Substitutions in a nanobody against a Vagococcus DUF2922 protein

The target is a DUF2922 domain-containing protein from Vagococcus, possibly a single domain of it: MYESISKKLQLIFVNGAGSSNTISPRLFREELTSPEVQSWMDRFCELGLFYSTDKQMPLYTEKKAARIVETKTTEIFNVSKDGDSPELG

The starting nanobody, numbered sequentially along its chain, is: QVQLVESGGGLVQAGDSLRLSCAASGLTSYILAMGWFRQAPGREREFVASILDNGITSYGTDSVKGRFAISRDNAKNTMYLQMNSLKPEDTAVYYCAALGFPSGYNLWSYWGQGTQVTVSS

Backbone model:
Amino acid sequence: MYESISKKLQLIFVNGAGSSNTISPRLFREELTSPEVQSWMDRFCELGLFYSTDKQMPLYTEKKAARIVETKTTEIFNVSKDGDSPELG
Amino acid sequence: QVQLVESGGGLVQAGDSLRLSCAASGLTSYILAMGWFRQAPGREREFVASILDNGITSYGTDSVKGRFAISRDNAKNTMYLQMNSLKPEDTAVYYCAALGFPSGYNLWSYWGQGTQVTVSS
């Protein structure tokens, strides 16, 4: 059996239609703080650079939330990986 | 941490096309967005185009959007600006910039040295 954990940071914003738009940085520090993330998101909204021309609206008008989502995968079996190896994962 | 090197500038005639490149190196996994800015003599630096890591693009004016196209090759960590139907008013130094997460106070934390684009009539 193998276990794996993946982490995804979600920076969640309100768009011009009142819906959510999310940005997920590929890499981030584990010790992010709430004030640091909130300040960054506020300044990102202040750029005002990102706009949907299809929907005629801004994409990132206000910060909404930021969260780290962990996905734990426990593989019970995998015919492509299963063998006689006693892998300790 | 991140180094940006522009290339592809030059002297062209009105109506011509030109493609700018910006190669990123160093800690490029921290880059969330890349963009192009330009500055003509005696004028303020202006936003031209940007591209987020997720592929969302933005352009500074409708006239630029109809003529310029930004793209990114993630495998090469290289951003491009395809400039078509060039006009004399496009003459400027073009700067590549990168936005990191979380960056310091200035979101556009990394800048190239600039490449000159000159469009003669």

All structures and binding effects described here are computed, and none is measured.

The first mutant carries F101Y in the binder's CDR3, where phenylalanine rests against target L9, L11, P25, F28, L32 and W40. With the starting design as the incumbent, the predicted outcome is a loss. Tyrosine keeps part of this site but leaves target F28 and L32, probably because its hydroxyl is poorly accommodated among nonpolar side chains.

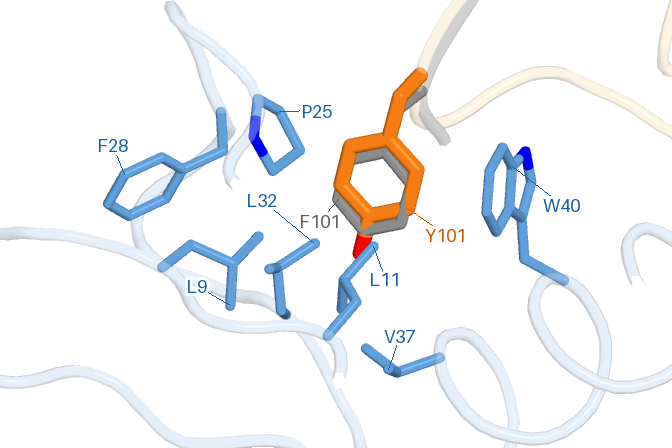
F101Y beside target L9, L11, P25, F28, L32 and W40, with the old side chain gray, the new one orange and target residues blue. Throughout, dashed lines are the polar contacts of just the one model drawn; some don't hold up in repeat predictions, and the text doesn't count them.

L107D replaces a CDR3 leucine that lies across target W40, R43, F44 and L47. The computed call is that binding is down. Aspartate finds no lasting partner, not even the arginine, and binder S103 loses its hydrogen bond to target W40. A short, charged side chain seems unable to cover this largely hydrophobic helix face.

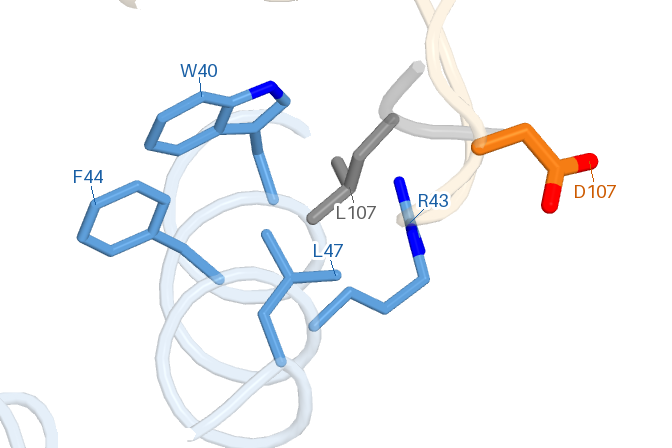
L107D with target W40, R43, F44 and L47.

S58L alters a CDR2 serine that hydrogen-bonds to the backbone of target L49 and touches F50. This mutant is predicted to bind less strongly. Leucine meets target L49 and Y51 but has no hydroxyl, and the added packing apparently does not repay the lost bond.

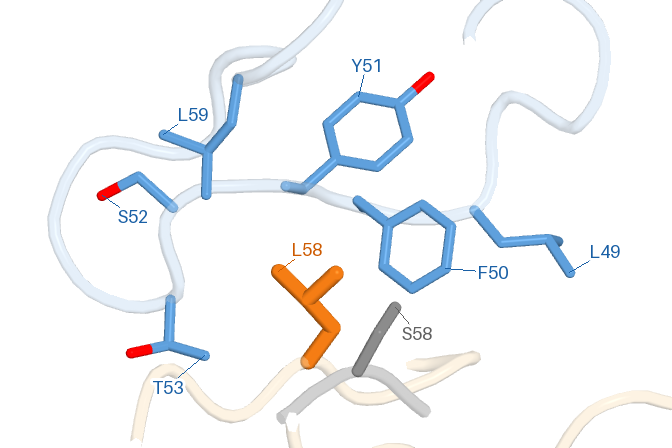
S58L with target L49, F50 and Y51.

P102L exchanges a CDR3 proline that contacts target L32. Modelled binding is stronger, and the mutant becomes the incumbent. Leucine reaches target E36 and W40, while binder A33 gains contact with target F50. The longer side chain plausibly covers the helix better, enough to offset the loss of the S103 hydrogen bond and of binder L107's contact with target F44.

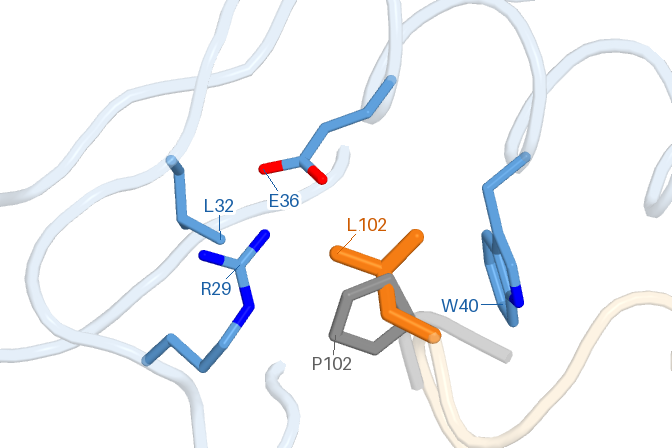
P102L with target R29, L32, E36 and W40.

S58N+L102F changes the serine bonded to the backbone of target L49 and the leucine lying on target E36 and W40. The expected outcome for binding is a decline. Asparagine preserves the bond and touches target L49, F50 and Y51, and phenylalanine extends its reach to target L32 and V37. These broader contacts do not explain the result, and neither substitution can be blamed alone.

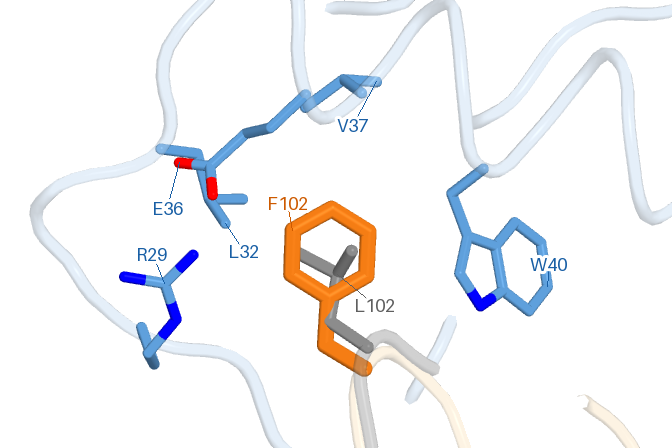
L102F with target L32, E36, V37 and W40.

S29I+S58L pairs a CDR1 position that grazes target R26 and L27 with the serine that bonds to target L49 and now touches Y51. Against the incumbent, the prediction is a loss. Isoleucine only brushes target L27, and leucine again forfeits the hydrogen bond. Binder Y30 gains target P25 and R26, but binder L32 leaves P25 and binder D53 loses its salt bridge to R26. Since S58L is unfavorable alone, it probably contributes here.

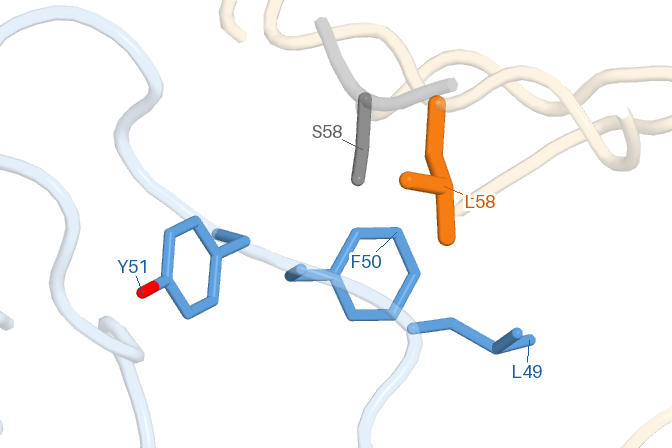
S58L with target L49, F50 and Y51.

S58K+L107F replaces the same serine together with the leucine on target W40, R43 and L47. The modelled call puts binding down. Lysine bonds to the backbone of target G48 instead of L49, and phenylalanine adds target F44. Neighboring CDR2 residues gain hydrogen bonds, while the D53 salt bridge disappears. The larger side chains may shift the fit, but their separate effects are unresolved.

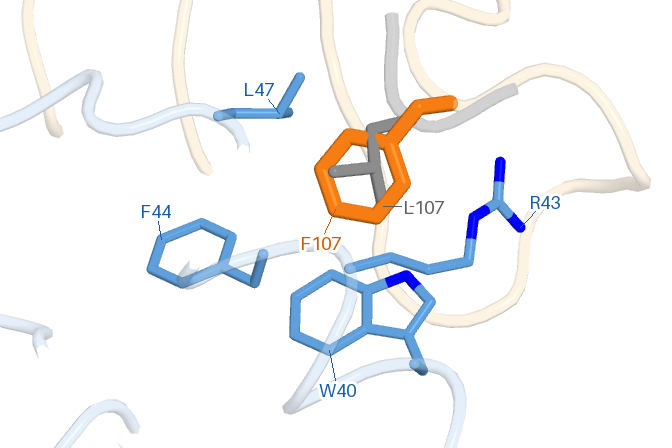
L107F with target W40, R43, F44 and L47.

L107W alone changes that leucine on target W40, R43 and L47. The mutant is expected to bind far less strongly. Tryptophan keeps these partners and adds target F44, yet binder A33 loses target F50. The bulky ring may hold other parts of the binder away, which would make hydrophobicity insufficient without the proper size.

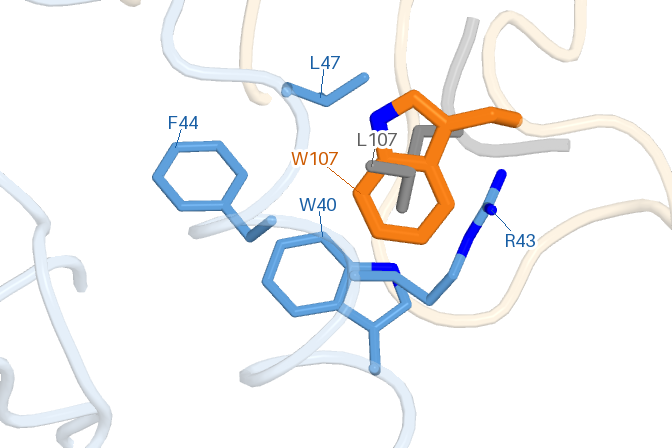
L107W with target W40, R43, F44 and L47.

G100Y+F101M changes a CDR3 glycine that skims target W40 and the adjacent phenylalanine in the nonpolar site. Predicted binding is much weaker. Tyrosine makes little more contact than glycine, methionine misses target F28 and L32, and binder A33 leaves target F50, although binder L102 and L107 gain contacts. Poorer filling of the phenylalanine's site is a plausible cause, but the tyrosine may share responsibility.

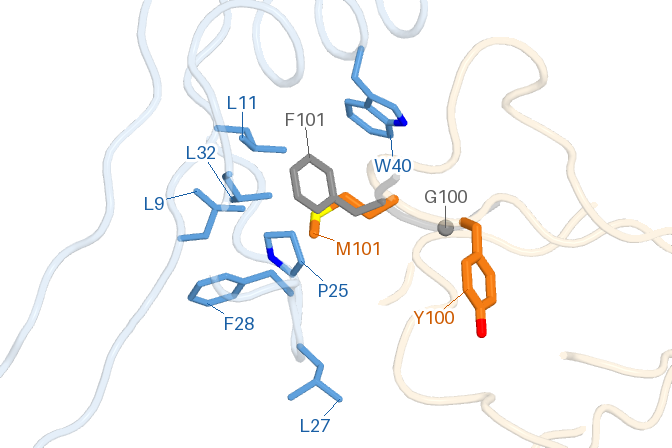
G100Y+F101M with target L9, L11, P25, F28, L32 and W40.

D53N is made in CDR2, at the aspartate that forms a salt bridge with target R26. The computed outcome is an improvement, and this mutant becomes the incumbent, retaining L102. Asparagine hydrogen-bonds to the backbone of target S24. Binder S29 gains backbone-to-backbone bonds with target R26 and L27, binder Y30 reaches target F28, and binder R72 no longer sits near the like-charged R26. Giving up the salt bridge seems to let CDR1 settle along the target loop.

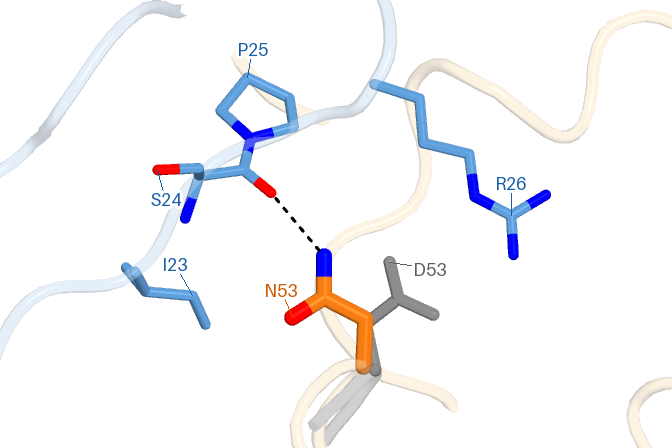
D53N with target I23, S24, P25 and R26.

N54D+L102P alters a CDR2 asparagine in faint contact with target T22 and Y60, and the leucine on target E36 and W40. Relative to the incumbent, the modelled outcome is a large loss. Aspartate scarcely meets T22, and proline returns to target L32. Binder S103 and G104 gain hydrogen bonds, but those from binder N53 to target S24 and binder S29 to target R26 vanish. Undoing P102L probably costs something, and the new charge may disturb the nearby bonds.

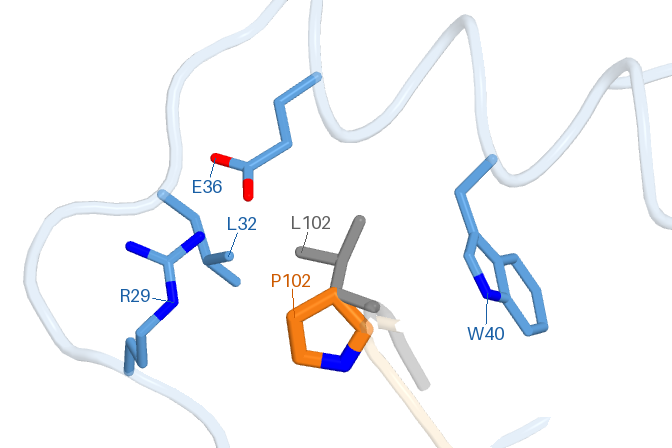
L102P with target R29, L32, E36 and W40.

L32G concerns the binder's CDR1 leucine, which contacts target I23, S24, P25 and W40. The predicted call is that binding is sharply down. The mutant cannot be placed on the target with confidence, so its contacts are unknown. Glycine presumably leaves a gap between the target's loop and helix, and may also loosen CDR1.

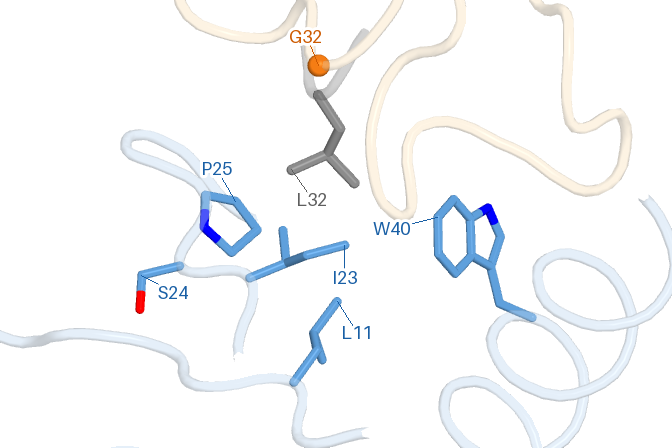
L32G with target L11, I23, S24, P25 and W40.

I56G replaces a CDR2 isoleucine resting on target L59. This mutant is predicted to bind less strongly. Glycine only grazes target F50, and binder L52 loses target I23, suggesting that the isoleucine both supplies nonpolar contact and steadies its loop.

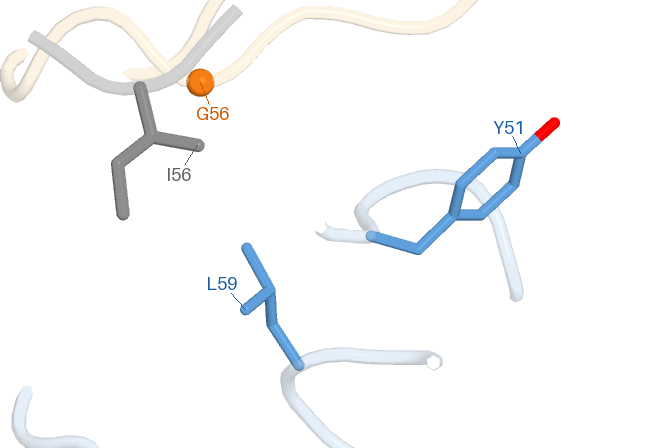
I56G with target Y51 and L59.

L99Y changes a CDR3 leucine set against target W40 and F44. Computed binding is much weaker. Tyrosine touches the same partners, while binder S29 loses its backbone bond to target R26. The contacts explain little of so large an effect, though the longer, more polar side chain may crowd the site.

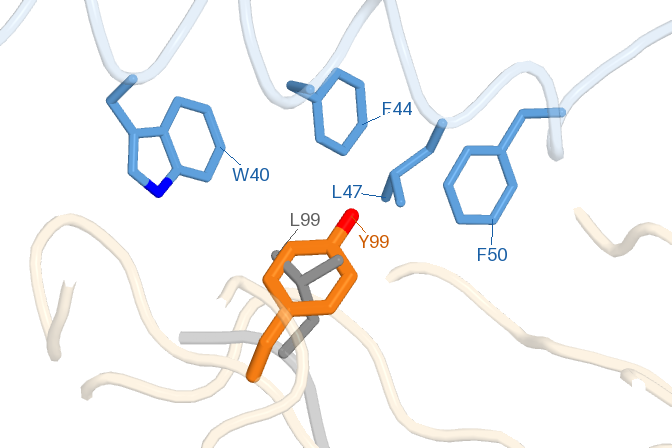
L99Y with target W40, F44, L47 and F50.

S29L is made at the CDR1 serine that touches target L27 and bonds through its backbone to target R26 and L27. The expected outcome is essentially no change, and the incumbent stays. Leucine keeps the bonds and adds packing against R26. The position probably works mainly through its backbone, leaving the side chain some freedom.

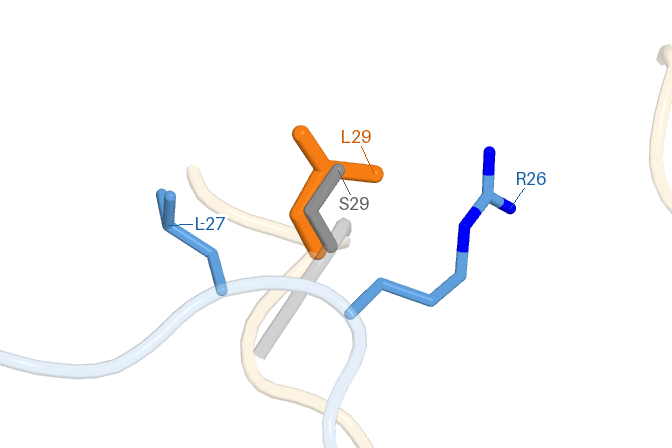
S29L with target R26 and L27.

N53A+L107Y replaces the asparagine bonded to target S24 and the leucine now covering target W40, R43, F44 and L47. Measured against the incumbent's model, the prediction is a large loss. Alanine holds no steady contact, and CDR1 loses contacts with target S24, R26 and F28. Tyrosine hydrogen-bonds to target E46 but leaves W40 and F44, although binder G100 gains a bond to W40. Both sites appear compromised, and the cost cannot be divided between them.

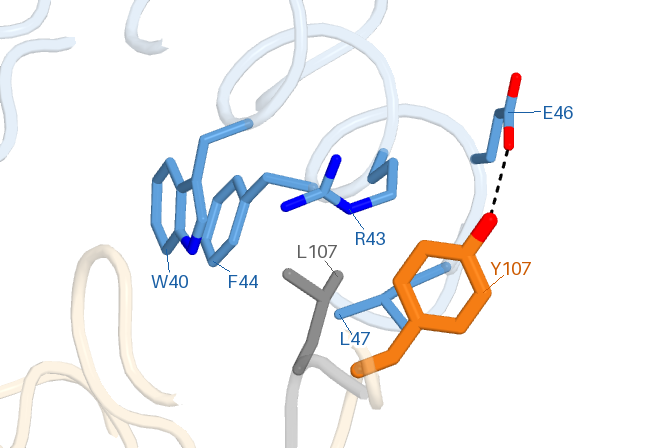
L107Y with target W40, R43, F44, E46 and L47.

L32M+G100P changes the binder leucine on target I23, S24, P25 and W40 and the glycine that skims W40. The computed call is that binding is up, and the mutant becomes the incumbent. Methionine keeps the leucine's partners, and the proline's backbone accepts a hydrogen bond from target W40. Binder G104 gains a backbone bond to target R43, while binder F101 loses target L32. Proline may stiffen CDR3 in a useful shape and methionine may fit more flexibly, but neither is tested alone.

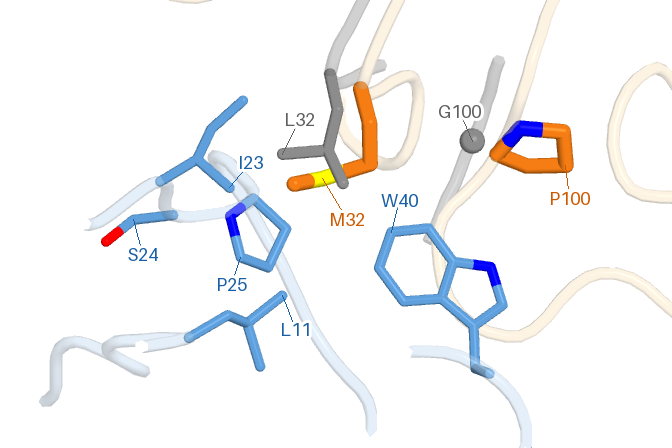
L32M+G100P with target L11, I23, S24, P25 and W40.

The best design overall carries L32M+D53N+G100P+P102L. It is predicted to bind far better than the starting nanobody, with a confidently modelled interface. Its sequence is: QVQLVESGGGLVQAGDSLRLSCAASGLTSYIMAMGWFRQAPGREREFVASILNNGITSYGTDSVKGRFAISRDNAKNTMYLQMNSLKPEDTAVYYCAALPFLSGYNLWSYWGQGTQVTVSS

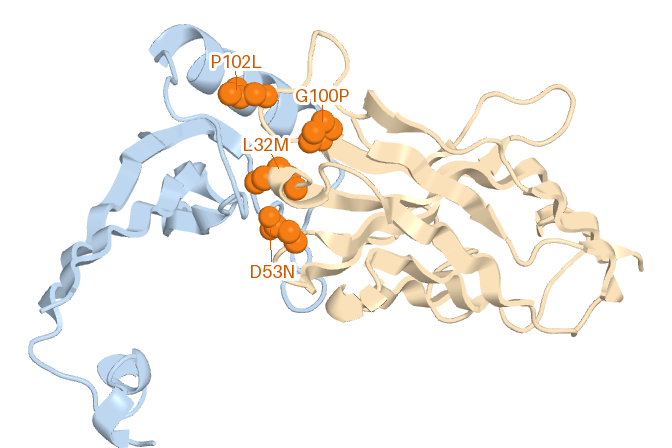
The whole final complex, with the target pale blue, the binder pale orange and side chains that differ from the start as orange spheres.

The predictions favor close-fitting nonpolar side chains around target W40: phenylalanine at binder position 101, leucine at 99, 102 and 107, and methionine or leucine at 32, the methionine accompanied by proline at 100. Isoleucine at binder position 56 covers target L59. Along the target's loops, they favor hydrogen bonds to the backbone, from neutral asparagine at binder position 53, small serine at 58 and the main chain at 29, where serine and leucine serve about equally.

They disfavor aromatic replacements for the leucines at binder positions 99 and 107, aspartate at 107, tyrosine at 101, leucine at 58, and glycine at 32 or 56. In these models, extra contacts or a salt bridge seem to matter less than side chains whose size and polarity let the binder's loops lie against the target together.